Biochemist: The target is a Lacticaseibacillus 3'-5' exonuclease related to the epsilon subunit of DNA polymerase III.

Its sequence is: MKEYVIMDTEFNSTSNRAIQISAVRIRDGLHIADQFNRFIPSPDKFDQLHIIRTSNMRYSDYLALPSLQQTVRDYVAWMRTTIDIVGWSIEGDAGRIRETFKKGSHGIPKNWKFIDIADIVEKRYSFNATPPLQGLANVLGIPVNRTHNALDDCLRTFGVIKALESRDGKLF

The starting minibinder is: MKLLRRLYRKAKKIMPPDKFEEVKEIFNFVVKEQDEEVIKLMEESLIKIGKLYASGQGDKVKFYKRK

The predicted pose of the binder on its target:
Amino acid sequence: MKEYVIMDTEFNSTSNRAIQISAVRIRDGLHIADQFNRFIPSPDKFDQLHIIRTSNMRYSDYLALPSLQQTVRDYVAWMRTTIDIVGWSIEGDAGRIRETFKKGSHGIPKNWKFIDIADIVEKRYSFNATPPLQGLANVLGIPVNRTHNALDDCLRTFGVIKALESRDGKLF
Amino acid sequence: MKLLRRLYRKAKKIMPPDKFEEVKEIFNFVVKEQDEEVIKLMEESLIKIGKLYASGQGDKVKFYKRK
Repeated sequence: MKEYVIMDTEFNSTSNRAIQISAVRIRDGLHIADQFNRFIPSPDKFDQLHIIRTSNMRYSDYLALPSLQQTVRDYVAWMRTTIDIVGWSIEGDAGRIRETFKKGSHGIPKNWKFIDIADIVEKRYSFNATPPLQGLANVLGIPVNRTHNALDDCLRTFGVIKALESRDGKLF
Repeated sequence: MKLLRRLYRKAKKIMPPDKFEEVKEIFNFVVKEQDEEVIKLMEESLIKIGKLYASGQGDKVKFYKRK
């Protein structure tokens, strides 16, 4: 695959909308060409605390975050011509993207393809169940970042893909 | 800060330990940063958590899953 995006979202257990959308564009299967990383303001105070702590932003920076609607428009623009969206157990993130776009009154581009790299890895290596991303990354020696958020998970997913493809050839 | 600590102790008593770990992490951050607006957010969040557990709606308390 010549160009694809690795995407991940942060969301809470009681909501179907994202509070963070992160993505990295992978070119030639080799490197990150650019990144998208946005926190989305929420009326829920605990979401606000989570966002502030995770990003280490000041409260004033939180108040200046673009709206959900603007973030959705910006994400579509950032995708440009890339249509392949890869993620670890991506069904949950795809659902959160659909709900977030609905709340932003924006259609999902019909040509976007959601690819579950965890399912591909499970089948390729005959796992009995989908391996947790963090566990497989640790076994492969991929560094754990100190900041926990969706961007870190995008980078971790890319690290896993690179390590496995370096050993065993293209996964998709 | 006295109200925040009282609310924190109440949350510790009423929440399942695994869900309380997220509250603990956020509380430690809030205490370290000492930002008045962030303290207010934490106080309001803990009050809401307390009300949800008191009304039998503890299953509606938010948490953030890892992959």

Structural biologist: All structures and outcomes here are computed rather than measured, so real binding may differ.

Biochemist: What does V38L do? The binder's V38, in helix 3, touches target I52.

Structural biologist: The modelled interaction gets stronger, and this variant becomes the parent. Leucine keeps target I52 and adds L49, probably because its longer reach covers more of this hydrophobic patch.

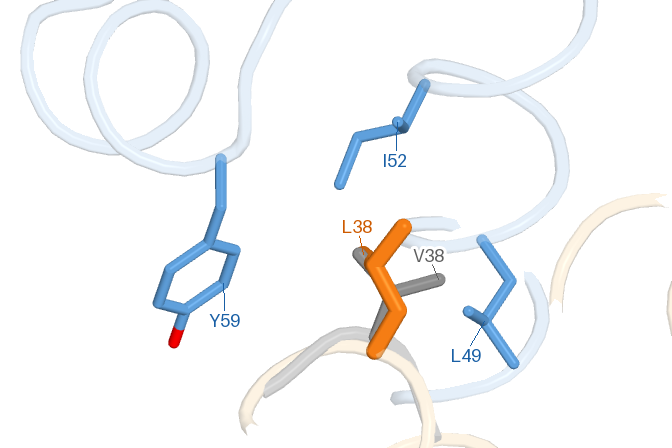
V38L, with the old side chain gray, the new one orange, and target L49, I52 and Y59 blue. These views use one predicted model apiece and draw its polar contacts as dashes; the discussion ignores those that don't recur across predictions.

Biochemist: And Y64G + K65F, in the binder's tail? Y64 lies among target F11, N12, I19, F46 and H50 and hydrogen-bonds to D47, while K65 touches target F11.

Structural biologist: It scores far below the parent. Both new residues only graze the target. Losing tyrosine's ring and hydrogen bonds is the likely cause, though the two mutations aren't separated.

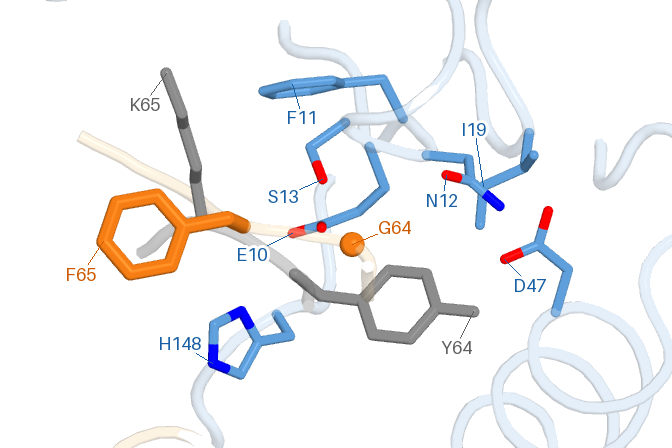
Y64G + K65F, with target residues including F11, N12, I19, D47 and H148.

Biochemist: What about F63I? F63 rests against target S13 and hydrogen-bonds to it through the backbone.

Structural biologist: The ranking is essentially unchanged, so the parent stays. Isoleucine keeps those contacts, presumably because backbone bonds don't require an aromatic ring.

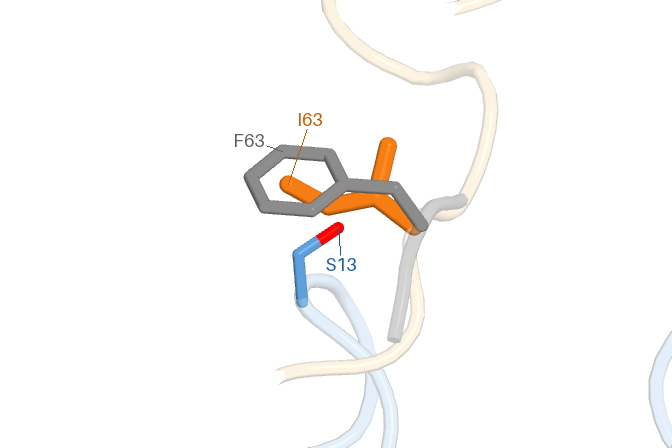
F63I beside target S13.

Biochemist: L38I changes the leucine touching target L49 and I52. How does it fare?

Structural biologist: It ranks lower, and leucine stays. Isoleucine only brushes target L49, I52 and Y59. Like valine, it branches near the backbone, which may fit this patch less well.

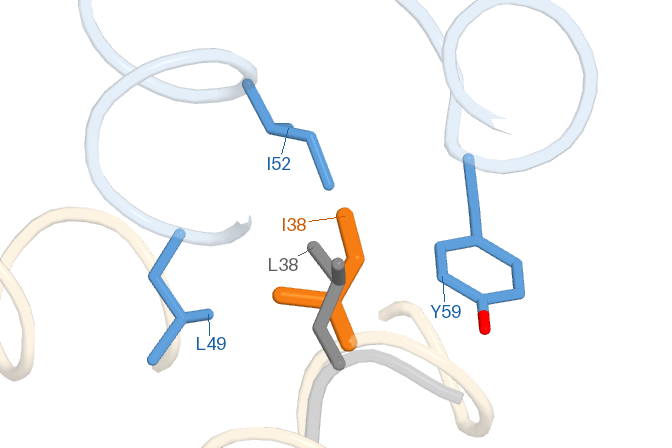
L38I with target L49, I52 and Y59.

Biochemist: What happens with R66A? This tail arginine leans on target H148 and hydrogen-bonds to it.

Structural biologist: It scores level with the parent and isn't kept. Alanine makes only faint contact with target Q134 and H148, suggesting that the arginine contributes little.

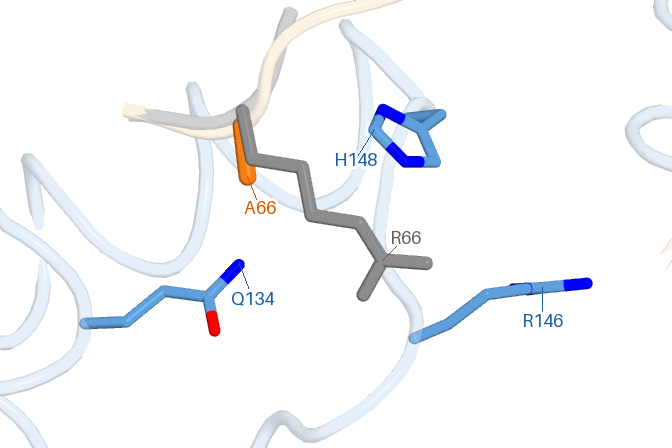
R66A with target Q134, R146 and H148.

Biochemist: And F29V, in helix 2, where the ring covers target I52 and R53?

Structural biologist: It ranks far lower. The binder can't be placed reliably, so there are no new contacts to describe. Valine may be too short to span those target residues.

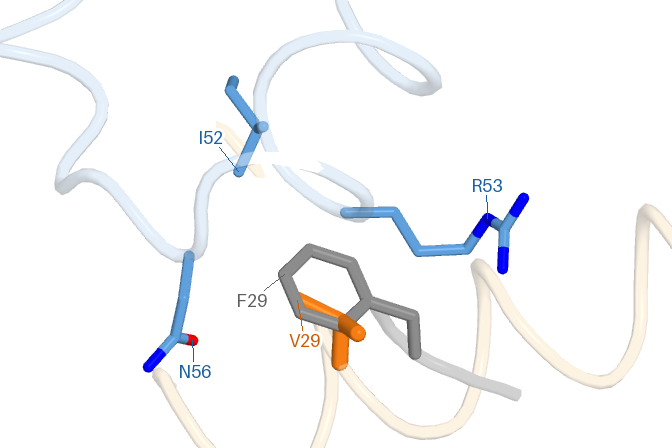
F29V with target I52, R53 and N56.

Biochemist: S45F replaces a helix 3 serine that touches target F46 and hydrogen-bonds to its backbone. What follows?

Structural biologist: The modelled interaction gets much weaker, again without a trustworthy arrangement. A bulky ring may not fit so near the target's backbone, and it cannot supply serine's hydrogen bond.

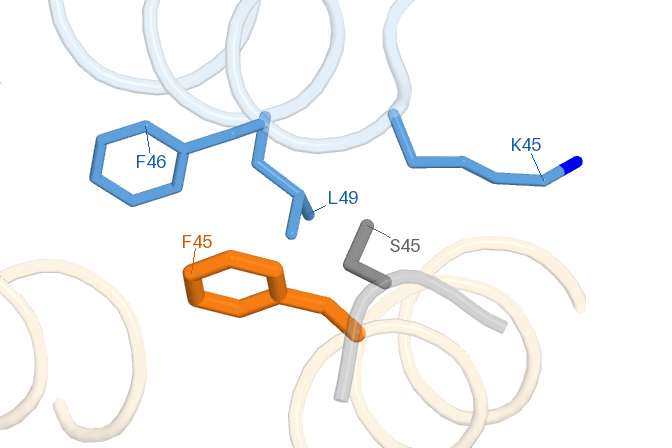
S45F with target K45, F46 and L49.

Biochemist: How about I26N + F63Y? I26, in helix 2, contacts target F46, L49, H50 and R53, and F63 pairs with target S13.

Structural biologist: This variant ranks higher and becomes the parent. N26 trades that packing for a hydrogen bond to target R53, which binder E25 now touches too. Y63 preserves the contacts with target S13. A polar partner may suit the arginine, but this pair alone can't assign the credit.

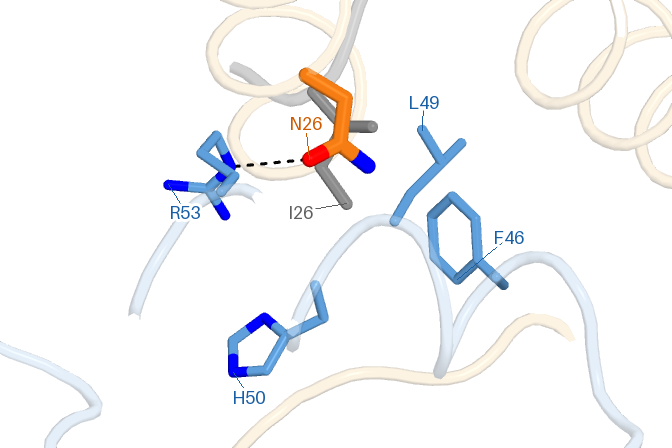
I26N with target F46, L49, H50 and R53.

Biochemist: What does L41K do? L41, in helix 3, nestles against target K45, Q48 and L49.

Structural biologist: It scores far below the parent. Lysine hydrogen-bonds to target Q48 and Y59, but brings its positive charge close to target K45. Repulsion and the cost of partly burying a charge probably outweigh those bonds.

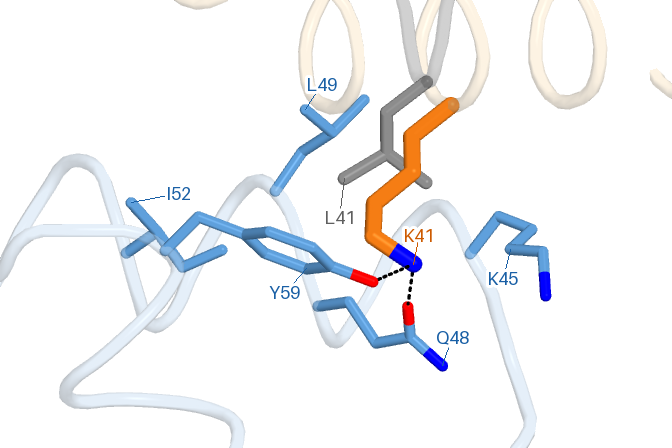
L41K with target K45, Q48, L49, I52 and Y59.

Biochemist: And D35E + E44Q? The binder's loop residue D35 grazes target Y59, while E44, in helix 3, forms a salt bridge with target K45.

Structural biologist: The modelled interaction gets much weaker. The binder shifts, E35 has no consistent partner, and Q44 just reaches target N128. Binder K48 also loses its salt bridge to target D44. Either mutation, or both, could be responsible.

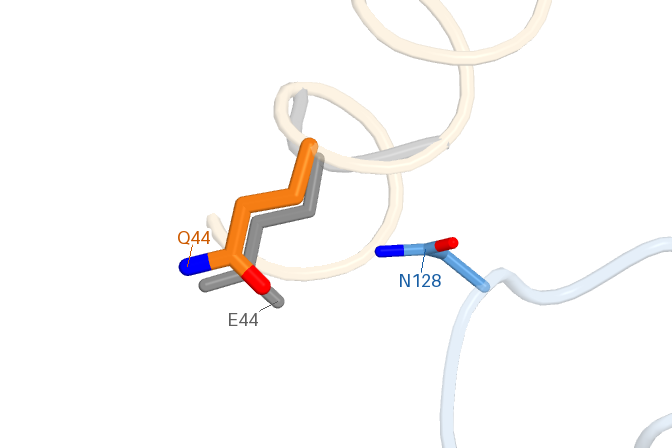
E44Q near target N128, with the old binder laid onto the new pose.

Biochemist: What about S45N? In this parent, S45 only skims target K45, F46 and L49.

Structural biologist: It scores above the parent and is carried forward. Asparagine hydrogen-bonds to the backbone of target K45 and sits against K45 and F46. It seems long enough to close the gap without phenylalanine's bulk.

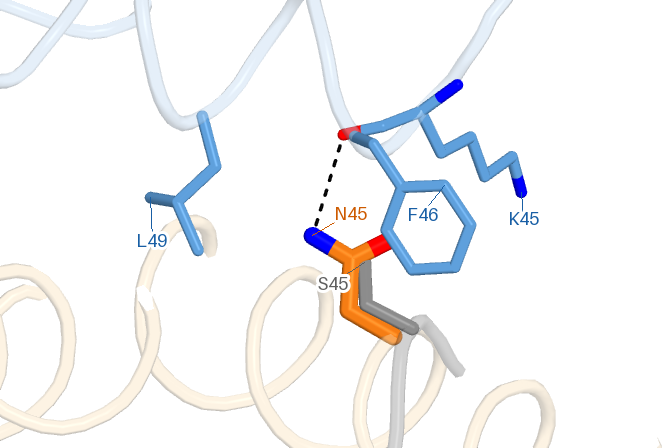
S45N with target K45, F46 and L49.

Biochemist: N26 now touches target L49 and hydrogen-bonds to R53. How does N26W fare?

Structural biologist: It ranks far lower. Tryptophan contacts both residues, but the hydrogen bond disappears, and binder E22 loses touch with target H50. Extra surface apparently cannot replace the polar contact.

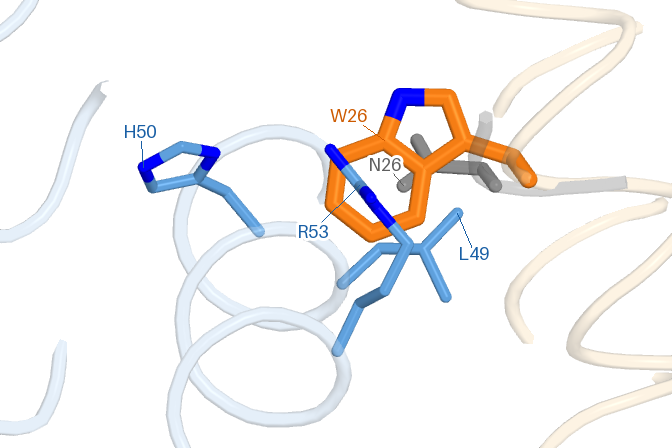
N26W with target L49, H50 and R53.

Biochemist: And E37D + K48Q, in helix 3? E37 touches target Y59, and K48 touches target F46.

Structural biologist: The ranking hardly moves, so the parent stays. Each replacement keeps the same partner, suggesting that these contacts tolerate some change in side chain.

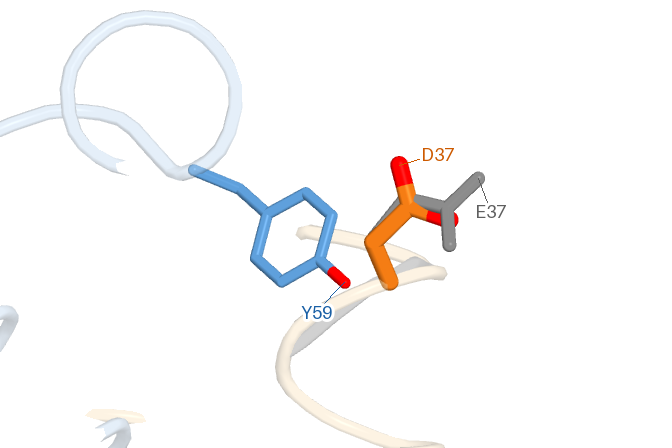
E37D beside target Y59.

Biochemist: What does Q34D do? The binder's Q34 sits in a loop without any lasting target contact.

Structural biologist: It scores far below the parent, and the binder's placement becomes uncertain. The contacts don't explain this. Aspartate might disturb the turn between helices 2 and 3.

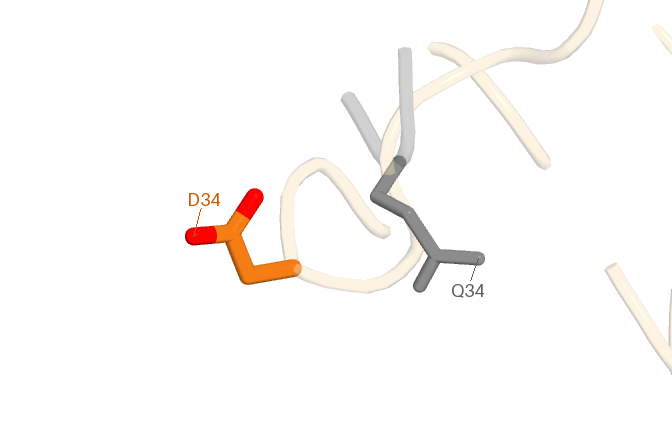
Q34D, laid onto the parent's pose, with no target residue close enough to draw.

Biochemist: What about E44Q alone, at the salt bridge to target K45?

Structural biologist: It ranks about the same and isn't kept. Glutamine still lies against target K45, so the charge seems dispensable. That points to D35E, or the combination, in the earlier drop, although the parent has since gained N45.

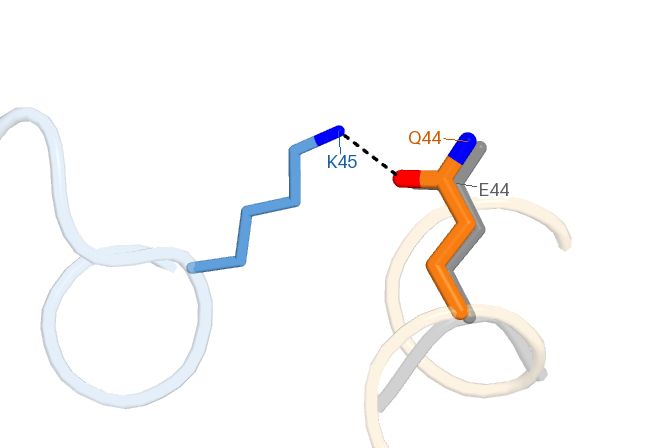
E44Q beside target K45.

Biochemist: And K62Y? This tail lysine touches target N12 and F46, hydrogen-bonds to T14 and forms a salt bridge with D44.

Structural biologist: The modelled interaction gets much weaker. Tyrosine finds no stable partner, and the binder shifts. Lysine's flexible, positively charged side chain probably anchors the tail between two target loops.

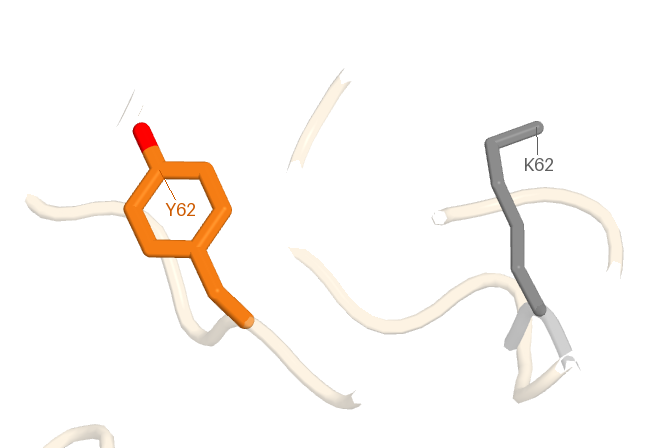
K62Y, with the old binder laid onto the new pose and no target residue close enough to draw.

Biochemist: N26I restores the starting residue where asparagine meets target L49 and hydrogen-bonds to R53. What happens?

Structural biologist: It ranks far lower. Isoleucine touches both but cannot make the hydrogen bond, and binder E22 loses its contact with target H50 and its salt bridge to R53. With Y63 unchanged, this isolates asparagine's value in this parent, probably as part of a polar network around target R53.

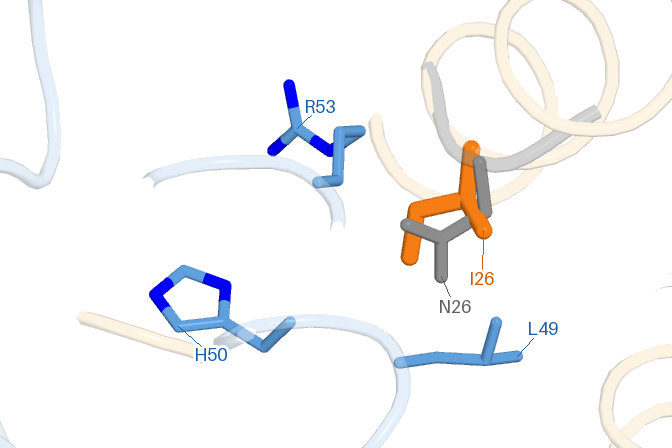
N26I with target L49, H50 and R53.

Biochemist: Which design is best overall?

Structural biologist: The one carrying I26N + V38L + S45N + F63Y, which ranks far above the start and has a confidently predicted interface.

Its sequence is: MKLLRRLYRKAKKIMPPDKFEEVKENFNFVVKEQDEELIKLMEENLIKIGKLYASGQGDKVKYYKRK

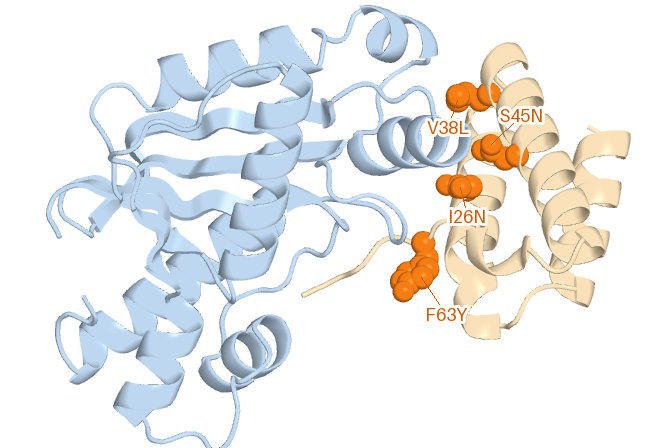
The final complex, with the target pale blue, the binder pale orange, and the side chains from I26N + V38L + S45N + F63Y as orange spheres.

Biochemist: So what does this target want from a binder?

Structural biologist: The predictions favor hydrophobic cover for target L49 and I52, supplied by the binder's phenylalanine at 29 and leucines at 38 and 41. Beside that patch they favor compact hydrogen-bonding side chains: asparagine at 26 for target R53, and at 45 for the backbone of target K45. In the tail they favor lysine at 62 for target T14 and D44, and probably tyrosine at 64 for target D47 and the surrounding pocket. Binder positions 37, 44, 48, 63 and 66 appear more forgiving.

On the binder, the predictions argue against isoleucine or tryptophan at 26, valine at 29, branching near the backbone at 38, positive charge at 41, and aromatic rings at 45 or 62. They also favor leaving the loop around 34 and 35 alone, even though it hardly meets the target.